# Reshaping a minibinder's interface with MJ1618

The binder covered a patch of two short strand segments and their neighbouring loops on MJ1618, an uncharacterized protein from *Methanocaldococcus jannaschii*. That surface offered isoleucine, leucine and proline side chains for nonpolar packing, backbone groups for hydrogen bonding, and several lysines. Nothing here was measured, since both the structures and the effects on binding were computed.

Target sequence: MITMKIIKTEYDKIKPYITKDGSIIRELLHPNIYKGVKQSLAEAIVPVGSKTLLHKHYTSEEIYYILEGRGLMTLDNEKFEVKKGDTIYIPPKTPHKIENIGNVPLKILCCSYPPYSHEDTEILE

Starting binder, 77 residues: SLIGRAIRKYLAKLSDTKALKILIALIQKGAKASLEDSEKYYAILKEIAKSDKKMIRNRAKAYAAYLGGVIEDKRAQ

On the binder's helix 2, Leu20, Lys21 and Ile24 gathered around target Leu53, Thr17 and Lys21 hydrogen-bonded to target Glu125, and Ile27 and Gln28 met target Ile18. Helix 4 ran from the target's Pro47–Lys51 loop past its Gly22 and Ile18 to its Lys15. Each design was made from the best one so far, called the parent, and all mutations were in the binder.

## 1. R59Y and D73L

In silico, the R59Y/D73L variant's affinity was on par with the parent's. Binder Arg59 had hydrogen-bonded to target Ser50 and the backbones of Gly22 and Lys51. Tyrosine kept only the Lys51 bond but lay against all three residues and target Pro47. Leucine at binder position 73 replaced a salt bridge to target Lys15 with simple packing. Added nonpolar contact may have offset the lost polar bonds. Neither mutation was kept.

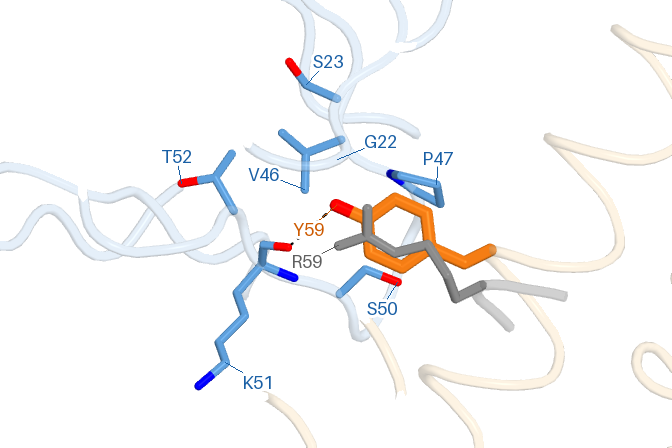
R59Y, with the old side chain in gray, the new one in orange, and target residues including Gly22, Ser50 and Lys51 in blue. Only one of the repeated predictions is pictured each time, with dashes for its possible hydrogen bonds; the text goes by what most predictions agree on, which may be fewer bonds.

## 2. I27V and A62M

The I27V/A62M variant was compared with the parent, and its predicted binding was judged worse. Binder Val27 still reached target Ile18, while Met62 added target Ile24 to alanine's contact with target Pro47. Elsewhere, binder Asn58 stopped packing against target Val48, and binder Tyr66 lost its hydrogen bond to the target's Pro16 backbone. The longer methionine may have nudged helix 4, though its effect could not be separated from valine's.

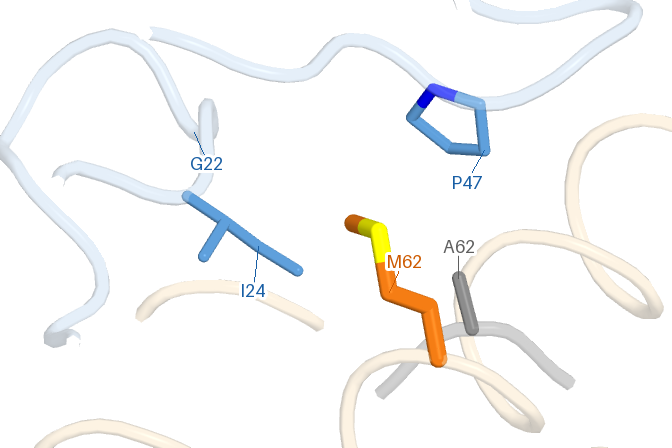
A62M beside target Gly22, Ile24 and Pro47.

## 3. T17W, I24V and Y63V

For T17W/I24V/Y63V, the predicted verdict was a large loss. In the parent, binder Thr17 had bonded to target Glu125, and binder Ile24 had rested on target Gly22 and Leu53. Binder Tyr63 had both covered target Ile18 and hydrogen-bonded to the Gly22 backbone, which a valine side chain cannot do. That was one plausible cause, but the variant could not be placed reliably, so its contacts were unknown.

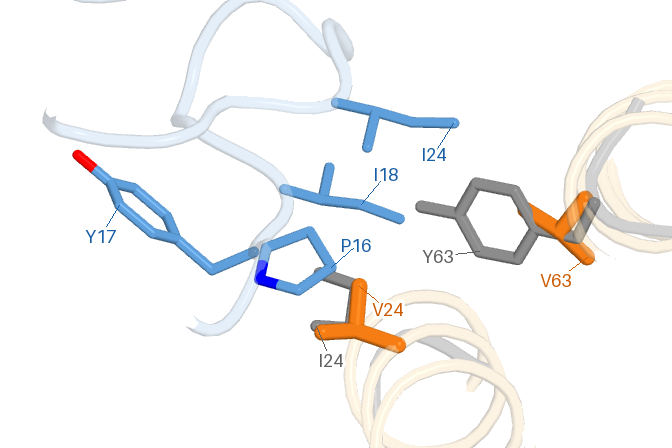
I24V and Y63V near target Pro16, Tyr17, Ile18 and Ile24, with the old binder laid onto the new pose.

## 4. I27F and Q28M

With I27F and Q28M, modelled affinity declined relative to the parent. Binder Phe27 met target Ile18 as isoleucine had. Binder Met28 leaned on target Thr19 but lacked the amide that had bonded to the Ile18 backbone. Helix 4 gained some contacts and lost others, and binder Ile24 came away from target Leu53. Either the missing hydrogen bond or the ring's bulk could have been responsible.

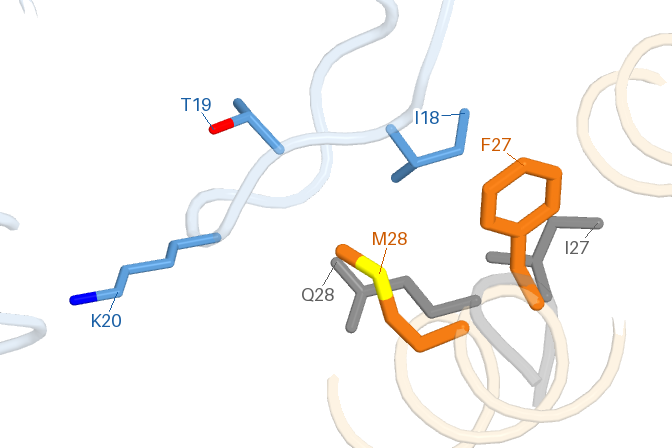
Q28M and I27F alongside target Ile18, Thr19 and Lys20.

## 5. E39K and Y66V

Set against the parent, the E39K/Y66V variant was predicted to bind better. Binder position 39, on helix 3, made no lasting target contact with either charge. Binder Tyr66 had spanned target Pro16, Tyr17 and Ile18, whereas valine touched only Pro16 and gave up the backbone hydrogen bond. Binder Met55 settled against target Gly49 and Ser50, though that had also happened in designs 1, 2 and 4. The contacts did not readily explain the gain, and neither mutation was tested alone. This design became the parent.

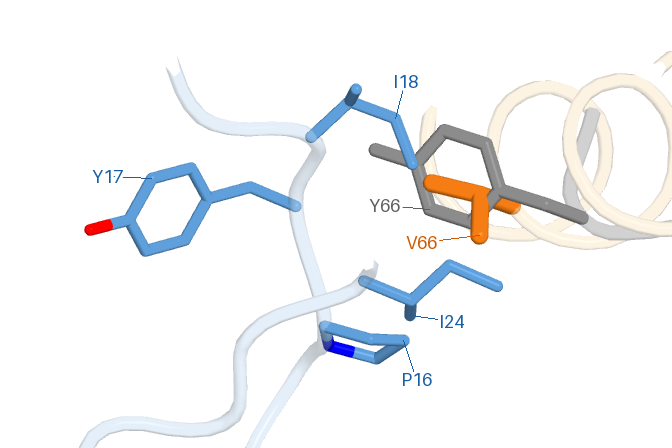
Y66V facing target Pro16, Tyr17, Ile18 and Ile24.

## 6. T17Y, L20W and D73Y

The computed verdict on T17Y/L20W/D73Y was a large loss. The parent's Thr17 had contacted target Lys51 and Glu125, its Leu20 had sat on target Leu53, and its Asp73 had paired with target Lys15. No dependable arrangement emerged for the variant. Two large rings a turn apart may have crowded helix 2 off the surface, while the third removed the charge needed for the salt bridge.

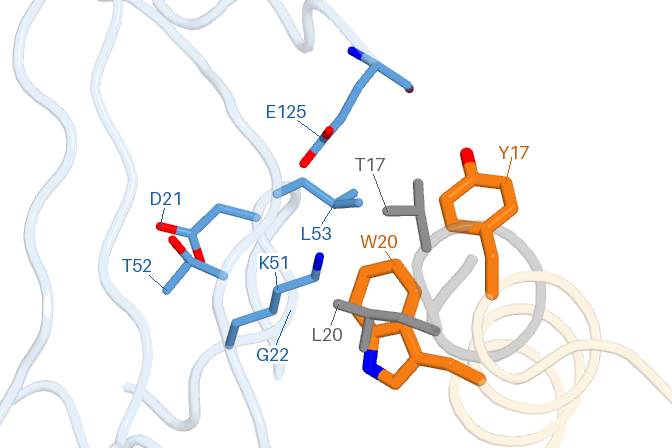
L20W and T17Y with target residues including Lys51, Leu53 and Glu125.

## 7. Q28N and A62M

In silico, the Q28N/A62M variant's affinity slipped slightly below the parent's. Binder Asn28, one methylene shorter than glutamine, lost the bond to the target's Ile18 backbone and only grazed that residue. Binder Met62 reached target Ile24, Ile45 and Pro47, where alanine had made little contact. Filling that nonpolar space brought no net benefit in this pairing.

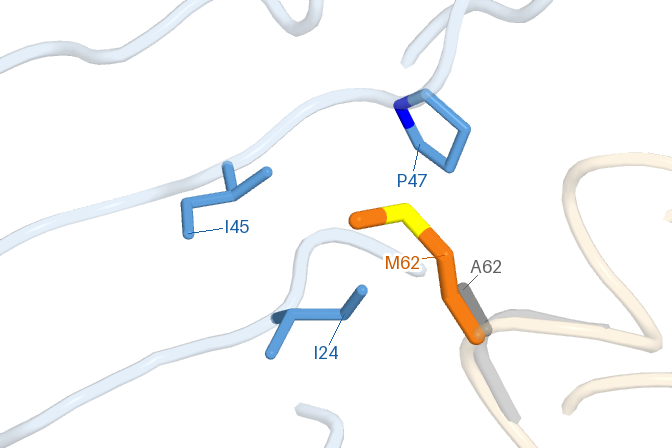
A62M next to target Ile24, Ile45 and Pro47.

## 8. L20E and Y63N

The L20E/Y63N variant was weighed against the parent, and its predicted binding was far worse. Binder Leu20 and Tyr63 had covered target Leu53 and Ile18, respectively. A carboxylate is costly to bury against leucine, and asparagine lacks tyrosine's ring and reach, so both helices probably lost a nonpolar foothold. The new placement was too uncertain to confirm this.

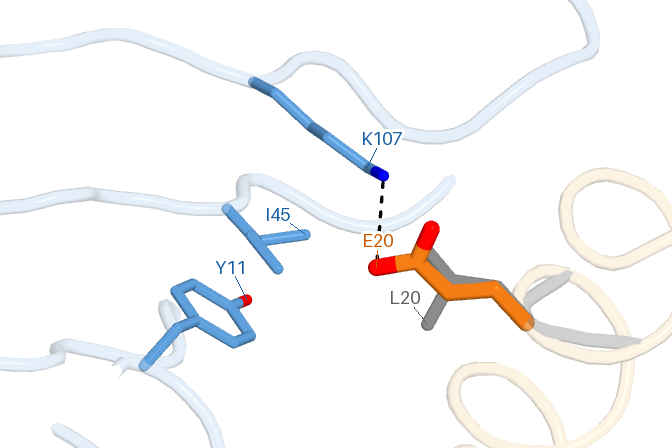
L20E with target Tyr11, Ile45 and Lys107, the old binder laid onto the new pose.

## 9. I24V and M55T

For I24V/M55T, the predicted verdict was a slight gain. Binder Val24 touched target Lys20 instead of Gly22 and Leu53, and binder Thr55 kept target Gly49 but let go of Ser50. A salt bridge appeared between binder Asp16 and target Lys51. The smaller side chains may have allowed a shift that brought those charges together. Both mutations passed into the new parent.

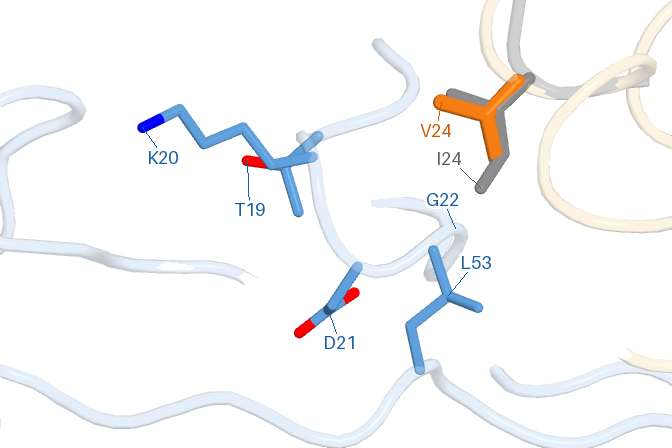
I24V among target residues including Lys20, Gly22 and Leu53.

## 10. Q28N, T55M and R59T

With Q28N, T55M and R59T, modelled affinity improved greatly over the parent. Binder Arg59 had by now been engaging just target Ser50, and threonine kept a hydrogen bond there. The restored Met55 covered target Gly49 and Ser50, while binder Asn28 again gave up the bond to the target's Ile18 backbone. Binder Leu20 gained target Thr52 and binder Lys54 gained target Gly49, although the salt bridge from design 9 disappeared.

A compact hydroxyl side chain may have suited this loop better than a long, flexible cation near target Lys51. Still, R59T was never tested alone, so the credit belonged to the combination, which became the parent.

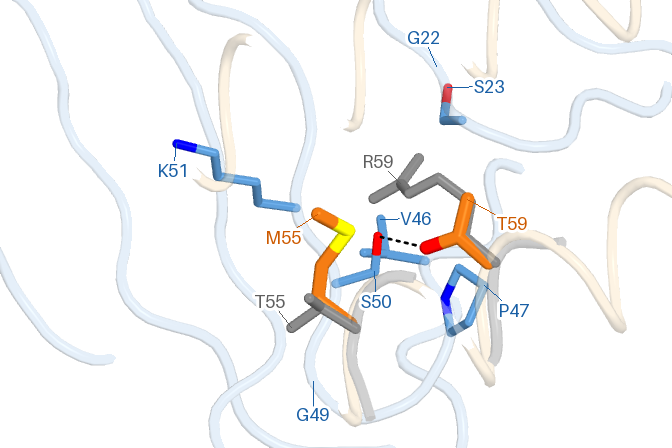
R59T and T55M by target residues including Gly22, Gly49, Ser50 and Lys51.

## 11. L23I, V24I and D73E

Compared with the parent, the L23I/V24I/D73E variant's predicted binding was equivalent. Binder position 23 stayed out of the interface. Binder Ile24 recovered the packing against target Gly22 and Leu53 that valine lacked, but binder Leu20 lost target Thr52, perhaps an even trade. Glutamate preserved the salt bridge to target Lys15, suggesting that either acid could serve. The parent was retained.

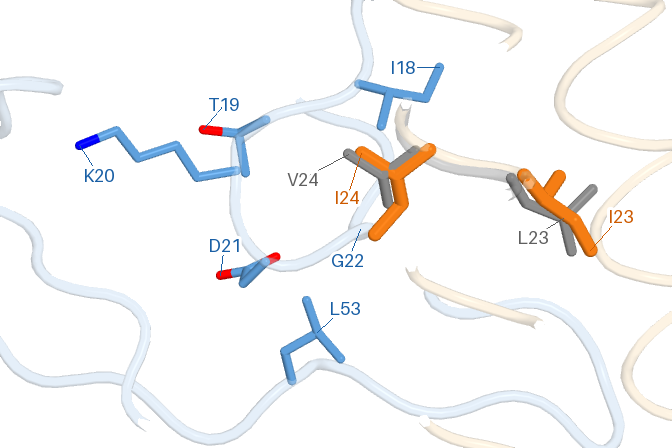
V24I and L23I with target residues including Ile18, Gly22 and Leu53.

## 12. K32E and A62M

The computed verdict on K32E/A62M was neutral. The charge reversal on helix 2 involved no stable target contact. Binder Met62 again lay against target Ile24, Ile45 and Pro47, and further packing appeared, including binder Asn58 against target Val48. The larger interface brought no predicted advantage, and neither mutation was carried forward.

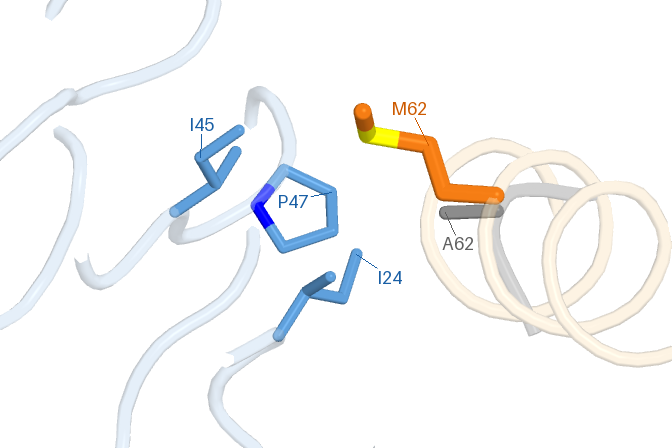
A62M and the target's Ile24, Ile45 and Pro47.

## 13. I27V and A62M

In silico, the I27V/A62M variant's affinity was level with the parent's. Binder Val27 held on to target Ile18, and Met62 met target Ile24 and Pro47. Binder Val24 and Asn28 also engaged target Ile18, possibly compensating for the smaller residue at 27. The same pair had been unfavorable in design 2, so its effect appeared to depend on the surrounding sequence. The parent stayed unchanged.

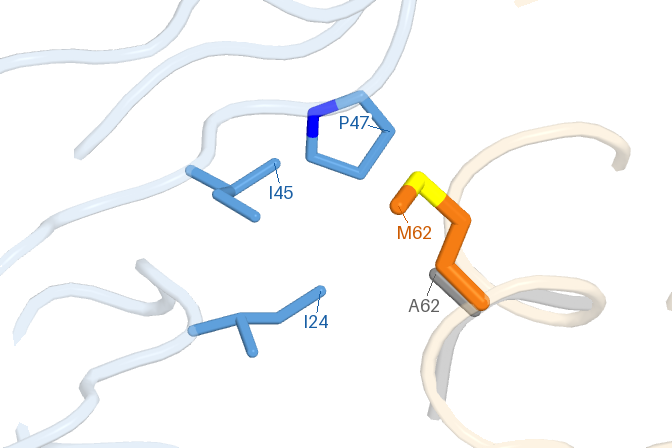
A62M shown with target Ile24, Ile45 and Pro47.

## 14. K18Q, M55Y and N58G

The K18Q/M55Y/N58G variant was assessed against the parent, and its modelled binding was judged worse. Binder position 18 had no regular partner before or after. Binder Tyr55 lay on target Ser50 and Lys51 rather than Gly49 and Ser50, and Gly58 lost asparagine's bond to the target's Val48 backbone. Binder Thr17 also lost its bond to target Lys51, and binder Val66 left target Pro16. Glycine tends to destabilize helices, which may have compounded a looser hold on the loop.

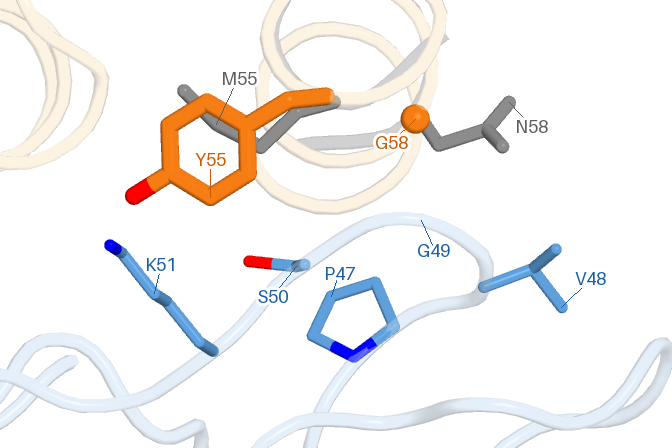
M55Y and N58G along the target loop from Pro47 to Lys51.

## 15. L20M and V66I

For L20M/V66I, the predicted verdict was a loss. Binder Leu20 had fitted against target Lys51, Thr52 and Leu53, whereas methionine touched Gly22 and Leu53. Binder Ile66, although larger than valine, kept target Pro16 but lost Ile18. The bond from binder Thr17 to target Lys51 also went. Both swaps preserved nonpolar character, so shape probably mattered at one or both sites.

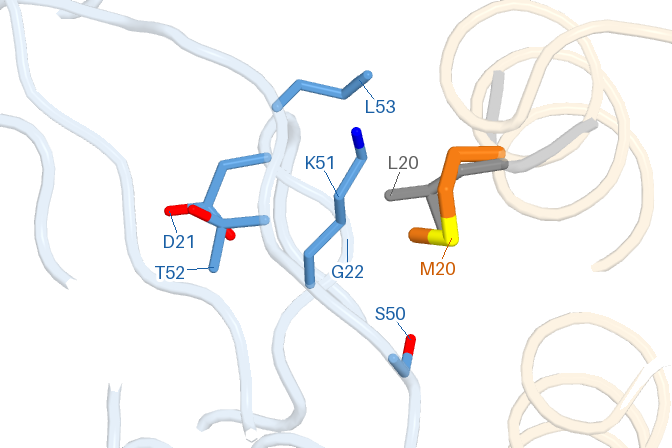
L20M near target residues including Gly22, Lys51, Thr52 and Leu53.

## 16. K29N and K54L

With K29N and K54L, computed affinity was on par with the parent's. Binder position 29 made no persistent target contact. On helix 4, Lys54 had rested against target Val48 and Gly49, and leucine kept only Gly49. The lysine had formed no salt bridge with the target, which may be why its charge seemed dispensable. Neither mutation was adopted.

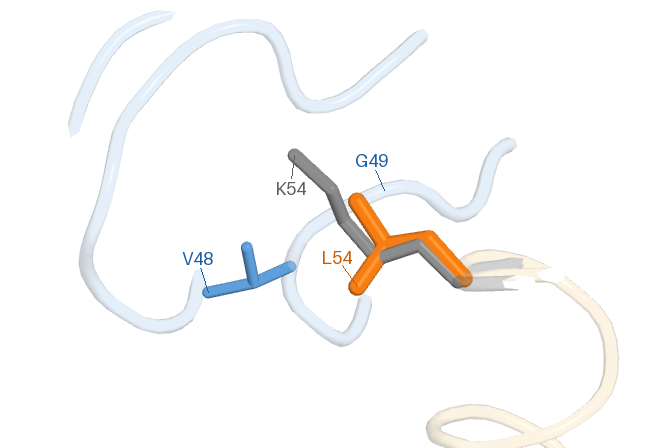
K54L beside target Val48 and Gly49.

## 17. V24T and K54L

Against the parent, the V24T/K54L variant's predicted binding was judged equivalent. Binder Val24 had only brushed target Thr19, Lys20 and Gly22, and the similarly sized threonine was just as loosely engaged, so its hydroxyl probably cost little. Binder Leu54 again touched target Gly49, while binder Asp73 lost its packing against target Lys15. The parent remained in place.

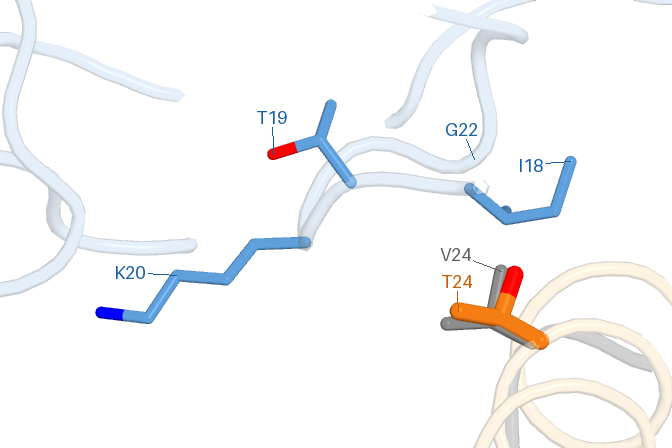
V24T opposite target Ile18, Thr19, Lys20 and Gly22.

## What the predictions favored on this surface

Design 10 ranked best overall, carrying I24V, Q28N, E39K, R59T and Y66V relative to the start. It was predicted to bind far better than the starting binder, and its interface was modelled with confidence.

Final sequence: SLIGRAIRKYLAKLSDTKALKILVALINKGAKASLEDSKKYYAILKEIAKSDKKMIRNTAKAYAAVLGGVIEDKRAQ

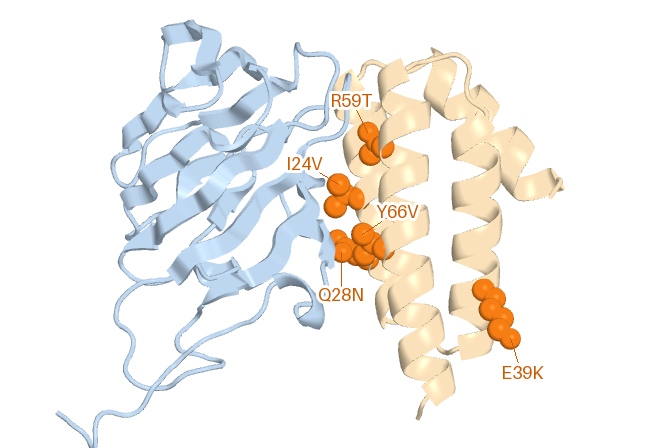
The final complex, with the target in pale blue, the binder in pale orange and side chains that differ from the start as orange spheres.

The predictions favored nonpolar cover for target Leu53 and Ile18. The binder's Leu20 and Lys21 supplied the first, and its Ile27, Tyr63 and Val66 the second, with Tyr63 also bonding to the target's Gly22 backbone. Along the target's Val48–Ser50 stretch, the preferred binder combination was a flexible Met55 for packing and short polar Asn58 and Thr59 for hydrogen bonds. At the edges, binder Thr17 and Lys21 held target Glu125, Thr17 bonded to target Lys51, and an acid at binder position 73 paired with target Lys15.

Binder positions 24 and 54 tolerated some variation, while methionine at 62 added contacts without ever improving a design. The predictions most strongly disfavored combinations that replaced binder Tyr63 with a small residue, put aromatics at 17 or 20, or placed a charge at 20. Smaller penalties accompanied I27F with Q28M, L20M with V66I, and the design containing M55Y and N58G. Because the mutations always came in groups, these preferences for individual positions remained inferences.